One phenylalanine stood apart at the binding site of the target, a DUF2059 domain-containing protein from Gallaecimonas. It sat in a loop, while the rest of this largely hydrophobic site lay on helices.

The target sequence was: MKFIKPILLASTLLLSHQALADDAAKQEAERLLEIIHMDKVLSGSIEQMLDMQLAQSPALQPYKAVMMSFMQKYMSYESVKPDMVRLYSDAFSASELKELNAFYSTPTGQKTIEQLPQLMSKGAQLGYERVQAHSDELRQMIQAESERLQALEGGKTGG

The starting design, an 86-residue minibinder, was: NPSGMTKKEIIKKIIRIIFNILIFILIQPFLYGGFNAAIVKYTNDDGLSISEAAAKAVKDLLEAIAELEKGSDELLEEVDKMPDDN

Every structure and outcome here came from prediction, and no affinity was measured.

Binder helix 1 supplied most of the starting interface, running from I10 against target L60 and Y63 to L31 against target L116 and M120. Binder Y32 followed in a loop, and A37 on helix 2 met the target's loop phenylalanine, F92. Each design added several binder mutations to the running best, initially the starting design.

In silico, L31V, A37M and Y42F sharply lowered predicted affinity for the target. The complex could not be modelled reliably, leaving only the old contacts to interpret. Valine may have been too short to reach target L116 and M120, or methionine too large beside target F92. Binder Y42 had made no stable contact.

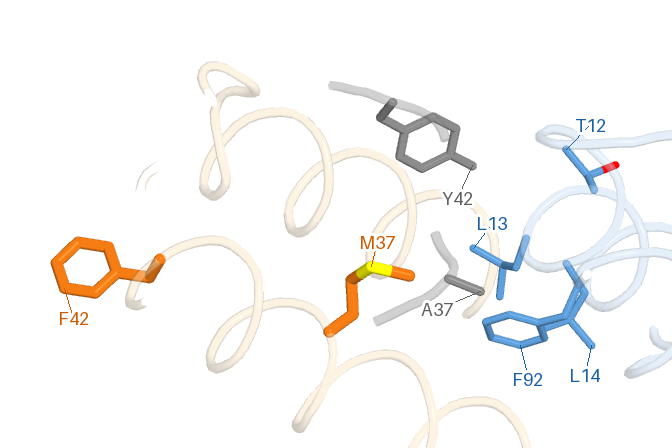
A37M and Y42F are overlaid on the earlier pose with target F92, old side chains in gray, new ones in orange and target residues in blue. The close-ups each come from a single predicted structure, whose polar contacts are dashed; the text counts only contacts that most of the models share.

I18Y, L31V, Y32K and D60Q left a much weaker predicted binder, with no dependable placement. Binder I18 had rested against target F70 and M75, and Y32 against target I36, I113 and L116. A bulkier ring at the first patch or a charge at the second could have disturbed this nonpolar packing.

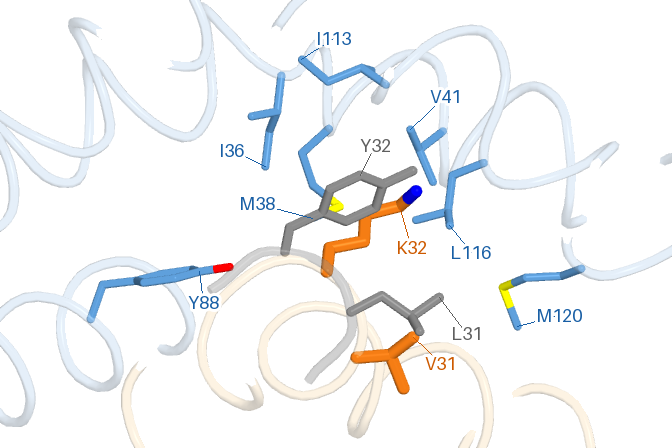
Y32K and L31V are overlaid on the earlier pose with target I36, I113, L116 and M120.

The design carrying L31V, Y32W and A38F was classified by prediction as strongly affinity-reducing. Its binding geometry was uncertain. Tryptophan kept the binder's loop aromatic but needed more room, as did phenylalanine at position 38, outside the interface. L31V had appeared in every design so far, though never alone, so its share was unknown.

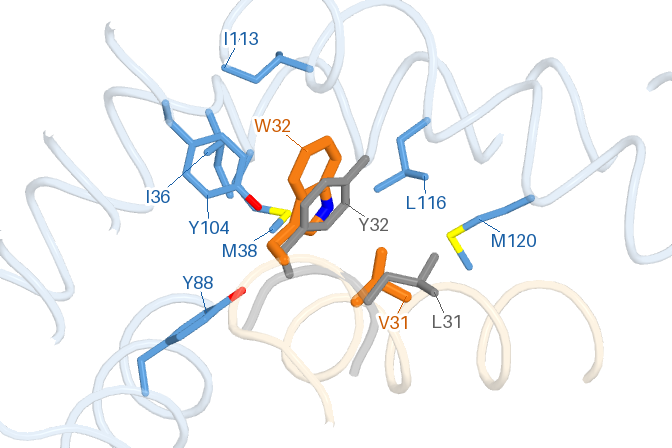
Y32W and L31V appear with target I36, Y88, L116 and M120.

With F24Y, Y32K and A64S made, recognition of the target was predicted to deteriorate greatly. No trustworthy complex emerged, even with binder L31 intact. F24Y added only a hydroxyl to a ring lying against target S45 and M49, so trading the loop's aromatic ring for a charged chain seemed the likelier cause.

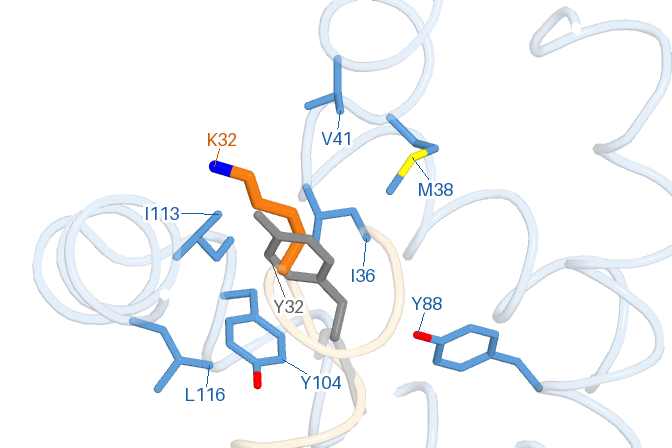
Y32K is shown among target I36, Y88, I113 and L116.

In silico, L22E, Y32D and A38S caused a large drop in expected affinity. Binder L22 had touched target M75, so this design put carboxylates at two positions that had faced hydrophobic side chains. The cost of stripping water from those charges was a plausible explanation, though no reliable structure was available to check it.

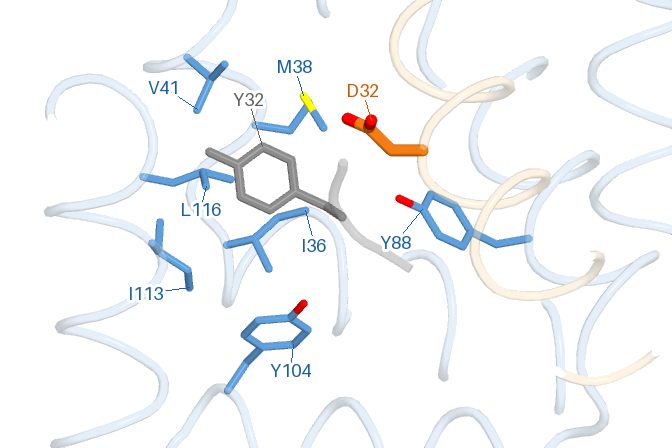
Y32D is overlaid on the earlier pose beside target I36, I113 and L116.

K13D, F19I, F24Y and Y32M left the binder far weaker in the prediction, and its position unresolved. Aspartate lacked the long aliphatic stem that binder K13 could lay against target L60. Methionine kept position 32 nonpolar but gave up the flat ring. Either loss could have mattered, as could the accompanying mutations.

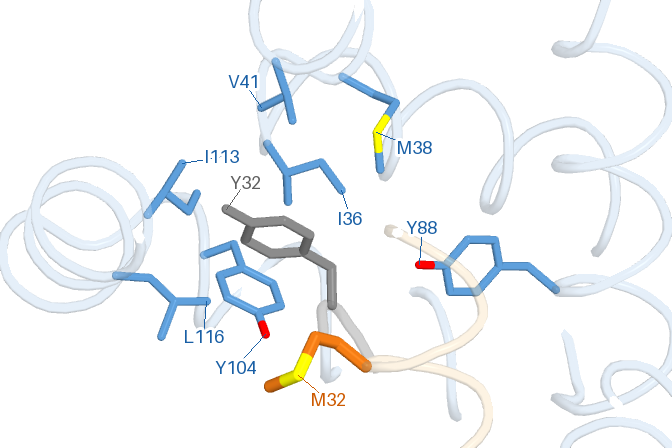
Y32M is superimposed on the earlier pose with target I36, Y88 and I113.

The combination of I10A, I18K, F19V and L31F was computed to be strongly affinity-reducing. It gave no convincing complex despite retaining binder Y32. Alanine offered less surface to target L60 and Y63, and lysine brought a charge to the position facing target F70 and M75, suggesting that helix 1 also needed its hydrophobic face.

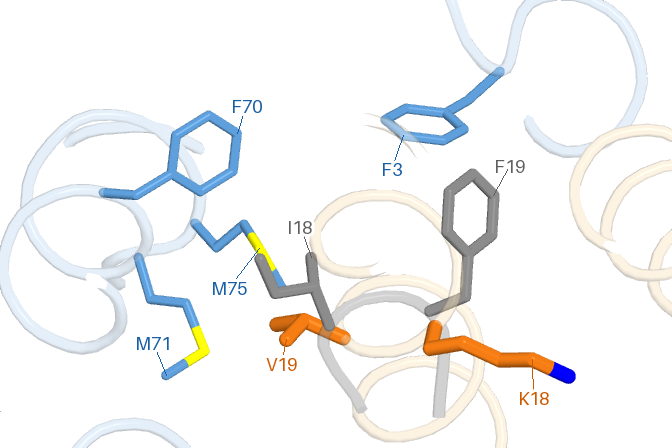
I18K and F19V are overlaid on the earlier pose with target F70, M71 and M75.

Once N1S, Y32K, A66E and E67K were made, predicted recognition deteriorated severely, and the binder found no settled position. Of the replaced residues, only Y32 had steadily touched the target. This pointed to the loss of its packing, although the altered charges on binder helix 3 could have acted indirectly.

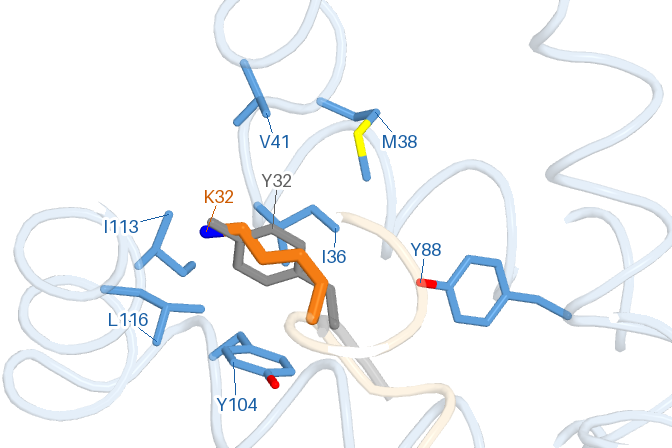
Y32K is laid onto the earlier pose among target I36, M38, V41 and I113.

In silico, L26P, P29I, Y32K and A64S cut expected affinity steeply. The new contacts could not be established. Binder P29 had touched target M84 and, like binder Y32, formed a backbone hydrogen bond to target Y88. Both were replaced, while a proline at position 26 may have distorted helix 1 just before them.

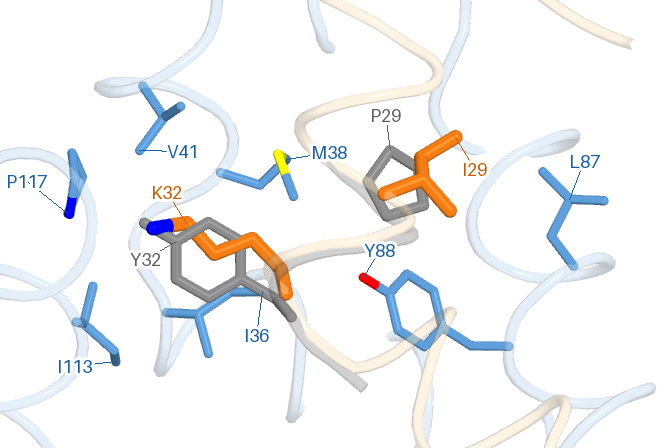
Y32K and P29I appear with target I36, M38, V41 and Y88.

Y32K, N36L and D60E left a far weaker predicted binder, this time with interpretable contacts. Binder K32 lay against target I36, M38 and V41, giving up target I113 and L116 and the backbone hydrogen bond to Y88. The new binder L36 reached target Y104 and L116, but binder L31 lost target L116 and binder I21 lost target I46. The added packing on helix 2 apparently could not offset these losses.

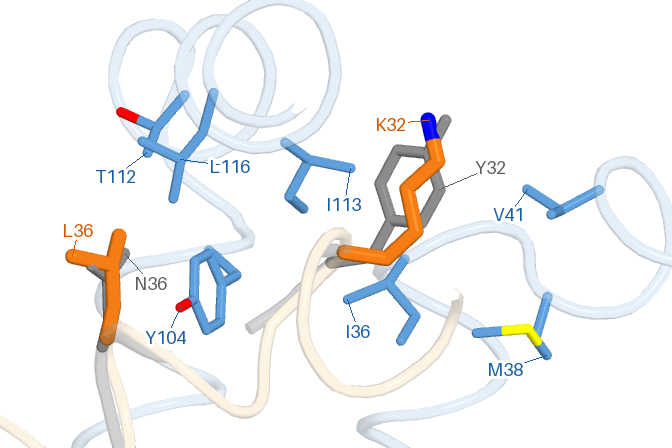
Y32K and N36L are shown with target I36, V41, Y104 and L116, the old binder laid onto the new pose.

The design with L31A, V40E, A64N and E67D was classed as strongly affinity-reducing in the model. It could not be placed with any certainty. Only L31 among these binder residues had been a steady part of the interface, and alanine probably fell short of target L116 and M120. Effects of the other mutations on the fold remained possible.

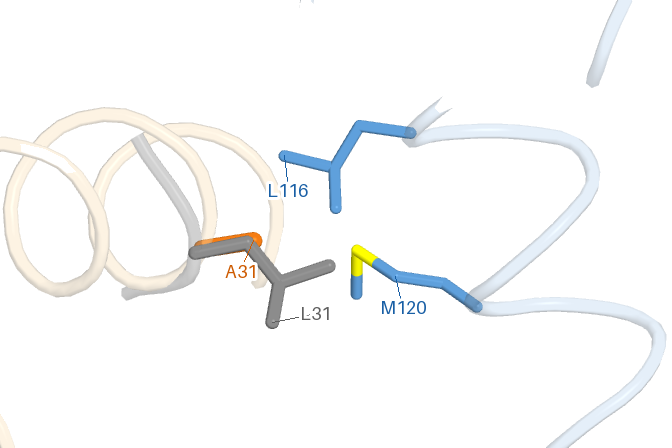
L31A is shown beside target L116 and M120.

With F24Y, P29I, L31I and Y42N made, recognition was predicted to improve, and this design replaced the start as the running best. Binder Y24 kept its packing against target S45 and M49 and added a hydrogen bond to Q48, suiting a patch of mixed polarity. Binder I29 met target M38, relinquishing M84 and the backbone bond to Y88, while binder I31 still reached target L116 and M120. Binder N42 made no stable contact.

The whole binder also shifted. Its Y32 gained target P117, its N36 hydrogen-bonded to target Y104 and its K41 met target F92, while its I21 lost target M75 and its Q28 drew away from target M38 and V41. No single mutation could be credited. F24Y and P29I had both appeared in poorly rated designs, always alongside a replacement of Y32, which suggested that their context mattered.

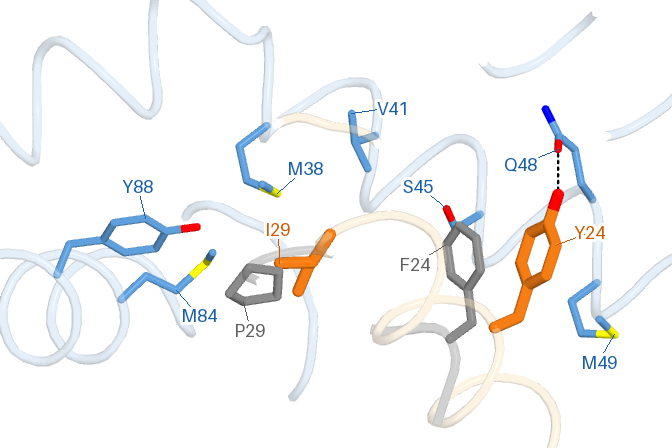
F24Y and P29I appear with target M38, S45, Q48, M49, M84 and Y88.

In silico, I10T, N20D and Y24H lowered predicted affinity far below that of the new running best. Binder T10 still touched target Y63, but D20 lost the asparagine's hydrogen bond to target Q53 and only grazed it. Binder H24 retained target M49 while losing S45 and the bond to Q48. Losing the bonds to these glutamines plausibly loosened the middle of helix 1, where binder I21 also lost target M49.

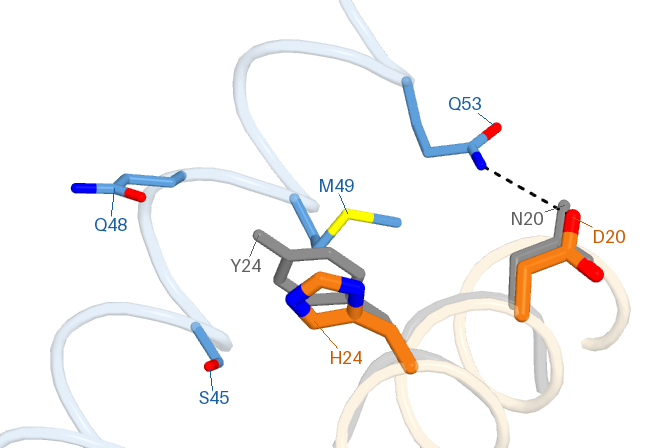
Y24H and N20D are shown with target S45, Q48, M49 and Q53.

I10S, Y24M and A37I left a much weaker binder in the model, without a credible bound arrangement. Methionine could not reproduce the tyrosine's hydroxyl bond to target Q48, serine offered little to target Y63, and branched isoleucine may have crowded target F92. These possibilities could not be separated.

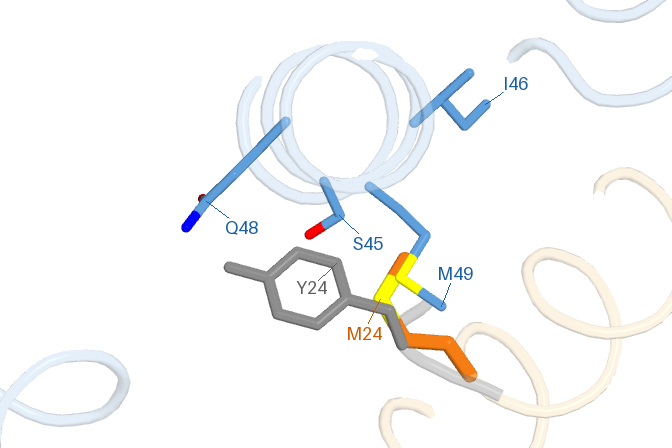
Y24M appears beside target S45, I46, Q48 and M49.

The design carrying I31L, Y32H and N36K was predicted to be affinity-enhancing and became the running best. Binder K36 exchanged a hydrogen bond to target Y104 for packing against L100, F103 and Y104, probably through lysine's long hydrocarbon stem. The restored binder L31 lay against target P117 and M120, and binder H32 kept target V41 and P117 while losing I113. Tyrosine was therefore replaceable at position 32 in this setting, perhaps because histidine preserved a compact, flat ring.

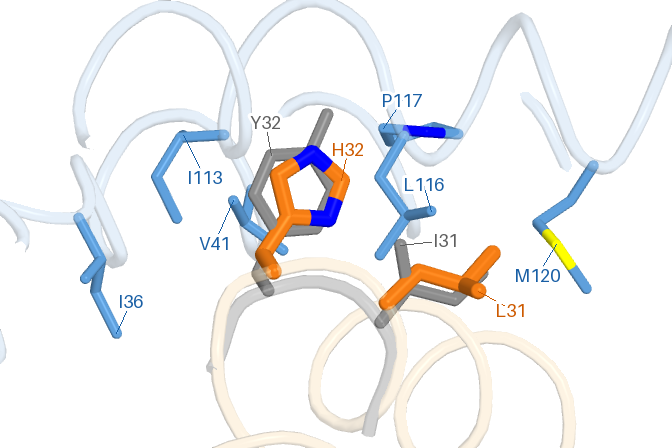
Y32H and I31L are shown with target V41, I113, P117 and M120.

After S3V, K13N, L22I and K36L, predicted recognition continued about unaltered, and the mutations were not carried forward. Binder N13 still met target L60, I22 only brushed target M75, and V3 had no lasting contact. Binder L36 kept target F103 and Y104 but lost L100, while binder K41 gained target A91. Barring compensation among the mutations, position 36 seemed to depend more on nonpolar reach than on charge.

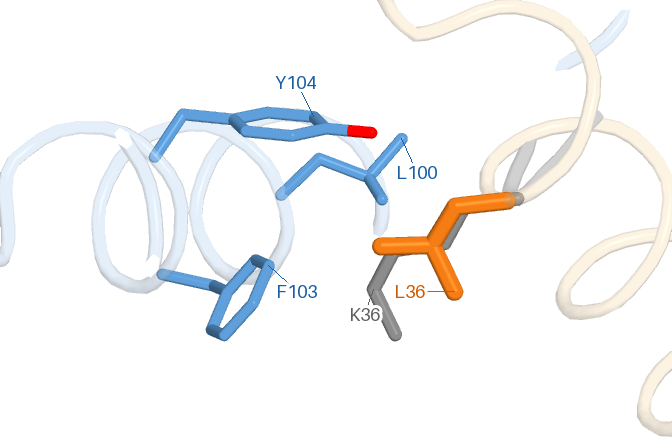
K36L appears with target L100, F103 and Y104.

In silico, I18P, K36S and A37E lowered expected affinity. Binder E37 gained hydrogen bonds to target Y88 and Y104 and lay against F92 and L100, but the short binder S36 lost the lysine's patch and merely skimmed target L116. Binder P18 touched target M67 and F70 in place of F70 and M71. Lost packing, a proline within helix 1 or partial burial of the glutamate may have outweighed the new bonds.

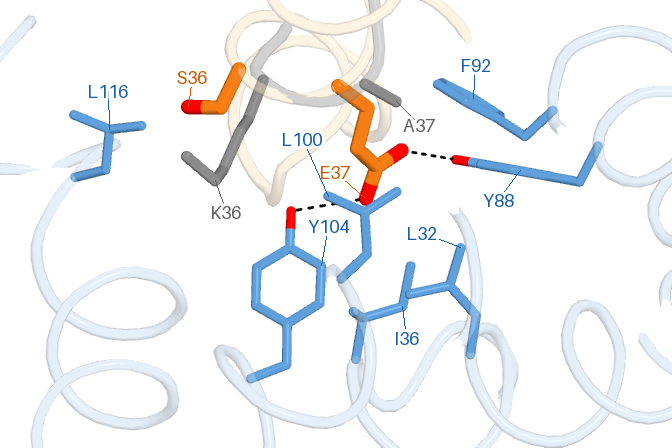
A37E and K36S are shown with target Y88, F92, L100, Y104 and L116.

K13F, L22F and Q28T left a far weaker predicted binder whose placement was unreliable. Binder K13 and L22 had met target L60 and M75 respectively, while Q28 had only light contact with target V41 and S45. Since asparagine and isoleucine had been tolerated at positions 13 and 22, the bulky rings may have fitted poorly, though no new contacts were available to confirm this.

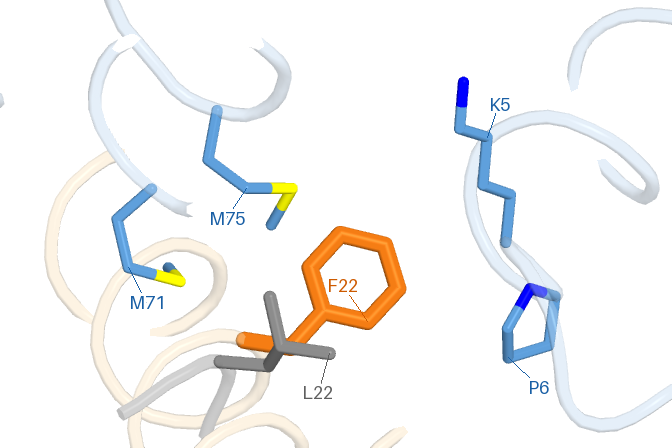
L22F is shown with target M71 and M75.

The best design overall was the one produced by I31L, Y32H and N36K. It differed from the start by F24Y, P29I, Y32H, N36K and Y42N, and was predicted to bind far better, with a confidently modelled interface.

Its sequence was: NPSGMTKKEIIKKIIRIIFNILIYILIQIFLHGGFKAAIVKNTNDDGLSISEAAAKAVKDLLEAIAELEKGSDELLEEVDKMPDDN

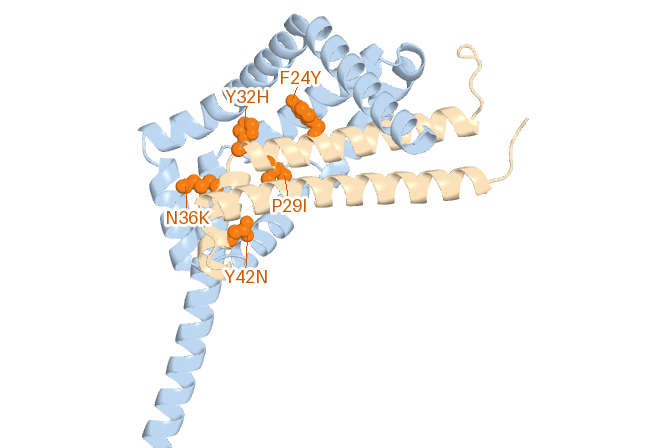
The whole final complex is shown with the target in pale blue, the binder in pale orange and the side chains that differ from the start as orange spheres.

The predictions favored a continuous aliphatic face on binder helix 1. In the best design, I10, I14, I17, I18, I21, L22 and I25 covered the target surface around I46, M49, L50, Y63, M67, F70, M71 and M75. Beside that face, they favored hydrogen-bonding partners for the target's glutamines: binder N20 for target Q53 and binder Y24 for target Q48. Further along, the preferred arrangement had binder I29 against target M38, leucine or isoleucine at position 31 against target M120, and tyrosine or histidine at position 32 against target V41 and P117.

On helix 2, the predictions favored lysine or leucine at position 36 against target F103 and Y104, with the small binder A37 and the longer K41 meeting target F92. Binder N44 hydrogen-bonded to target E96, and binder D45 lay near that same acidic residue, a possible repulsion that no mutation tested. Designs fared worse when they shortened position 31, put lysine or aspartate at 32, placed charges or aromatic rings at 18 or 22, enlarged 37, or introduced proline at 18 or 26. Because every mutation came with others, these were inferences from combinations, which together favored closely fitted nonpolar side chains bordered by neutral hydrogen-bonding groups.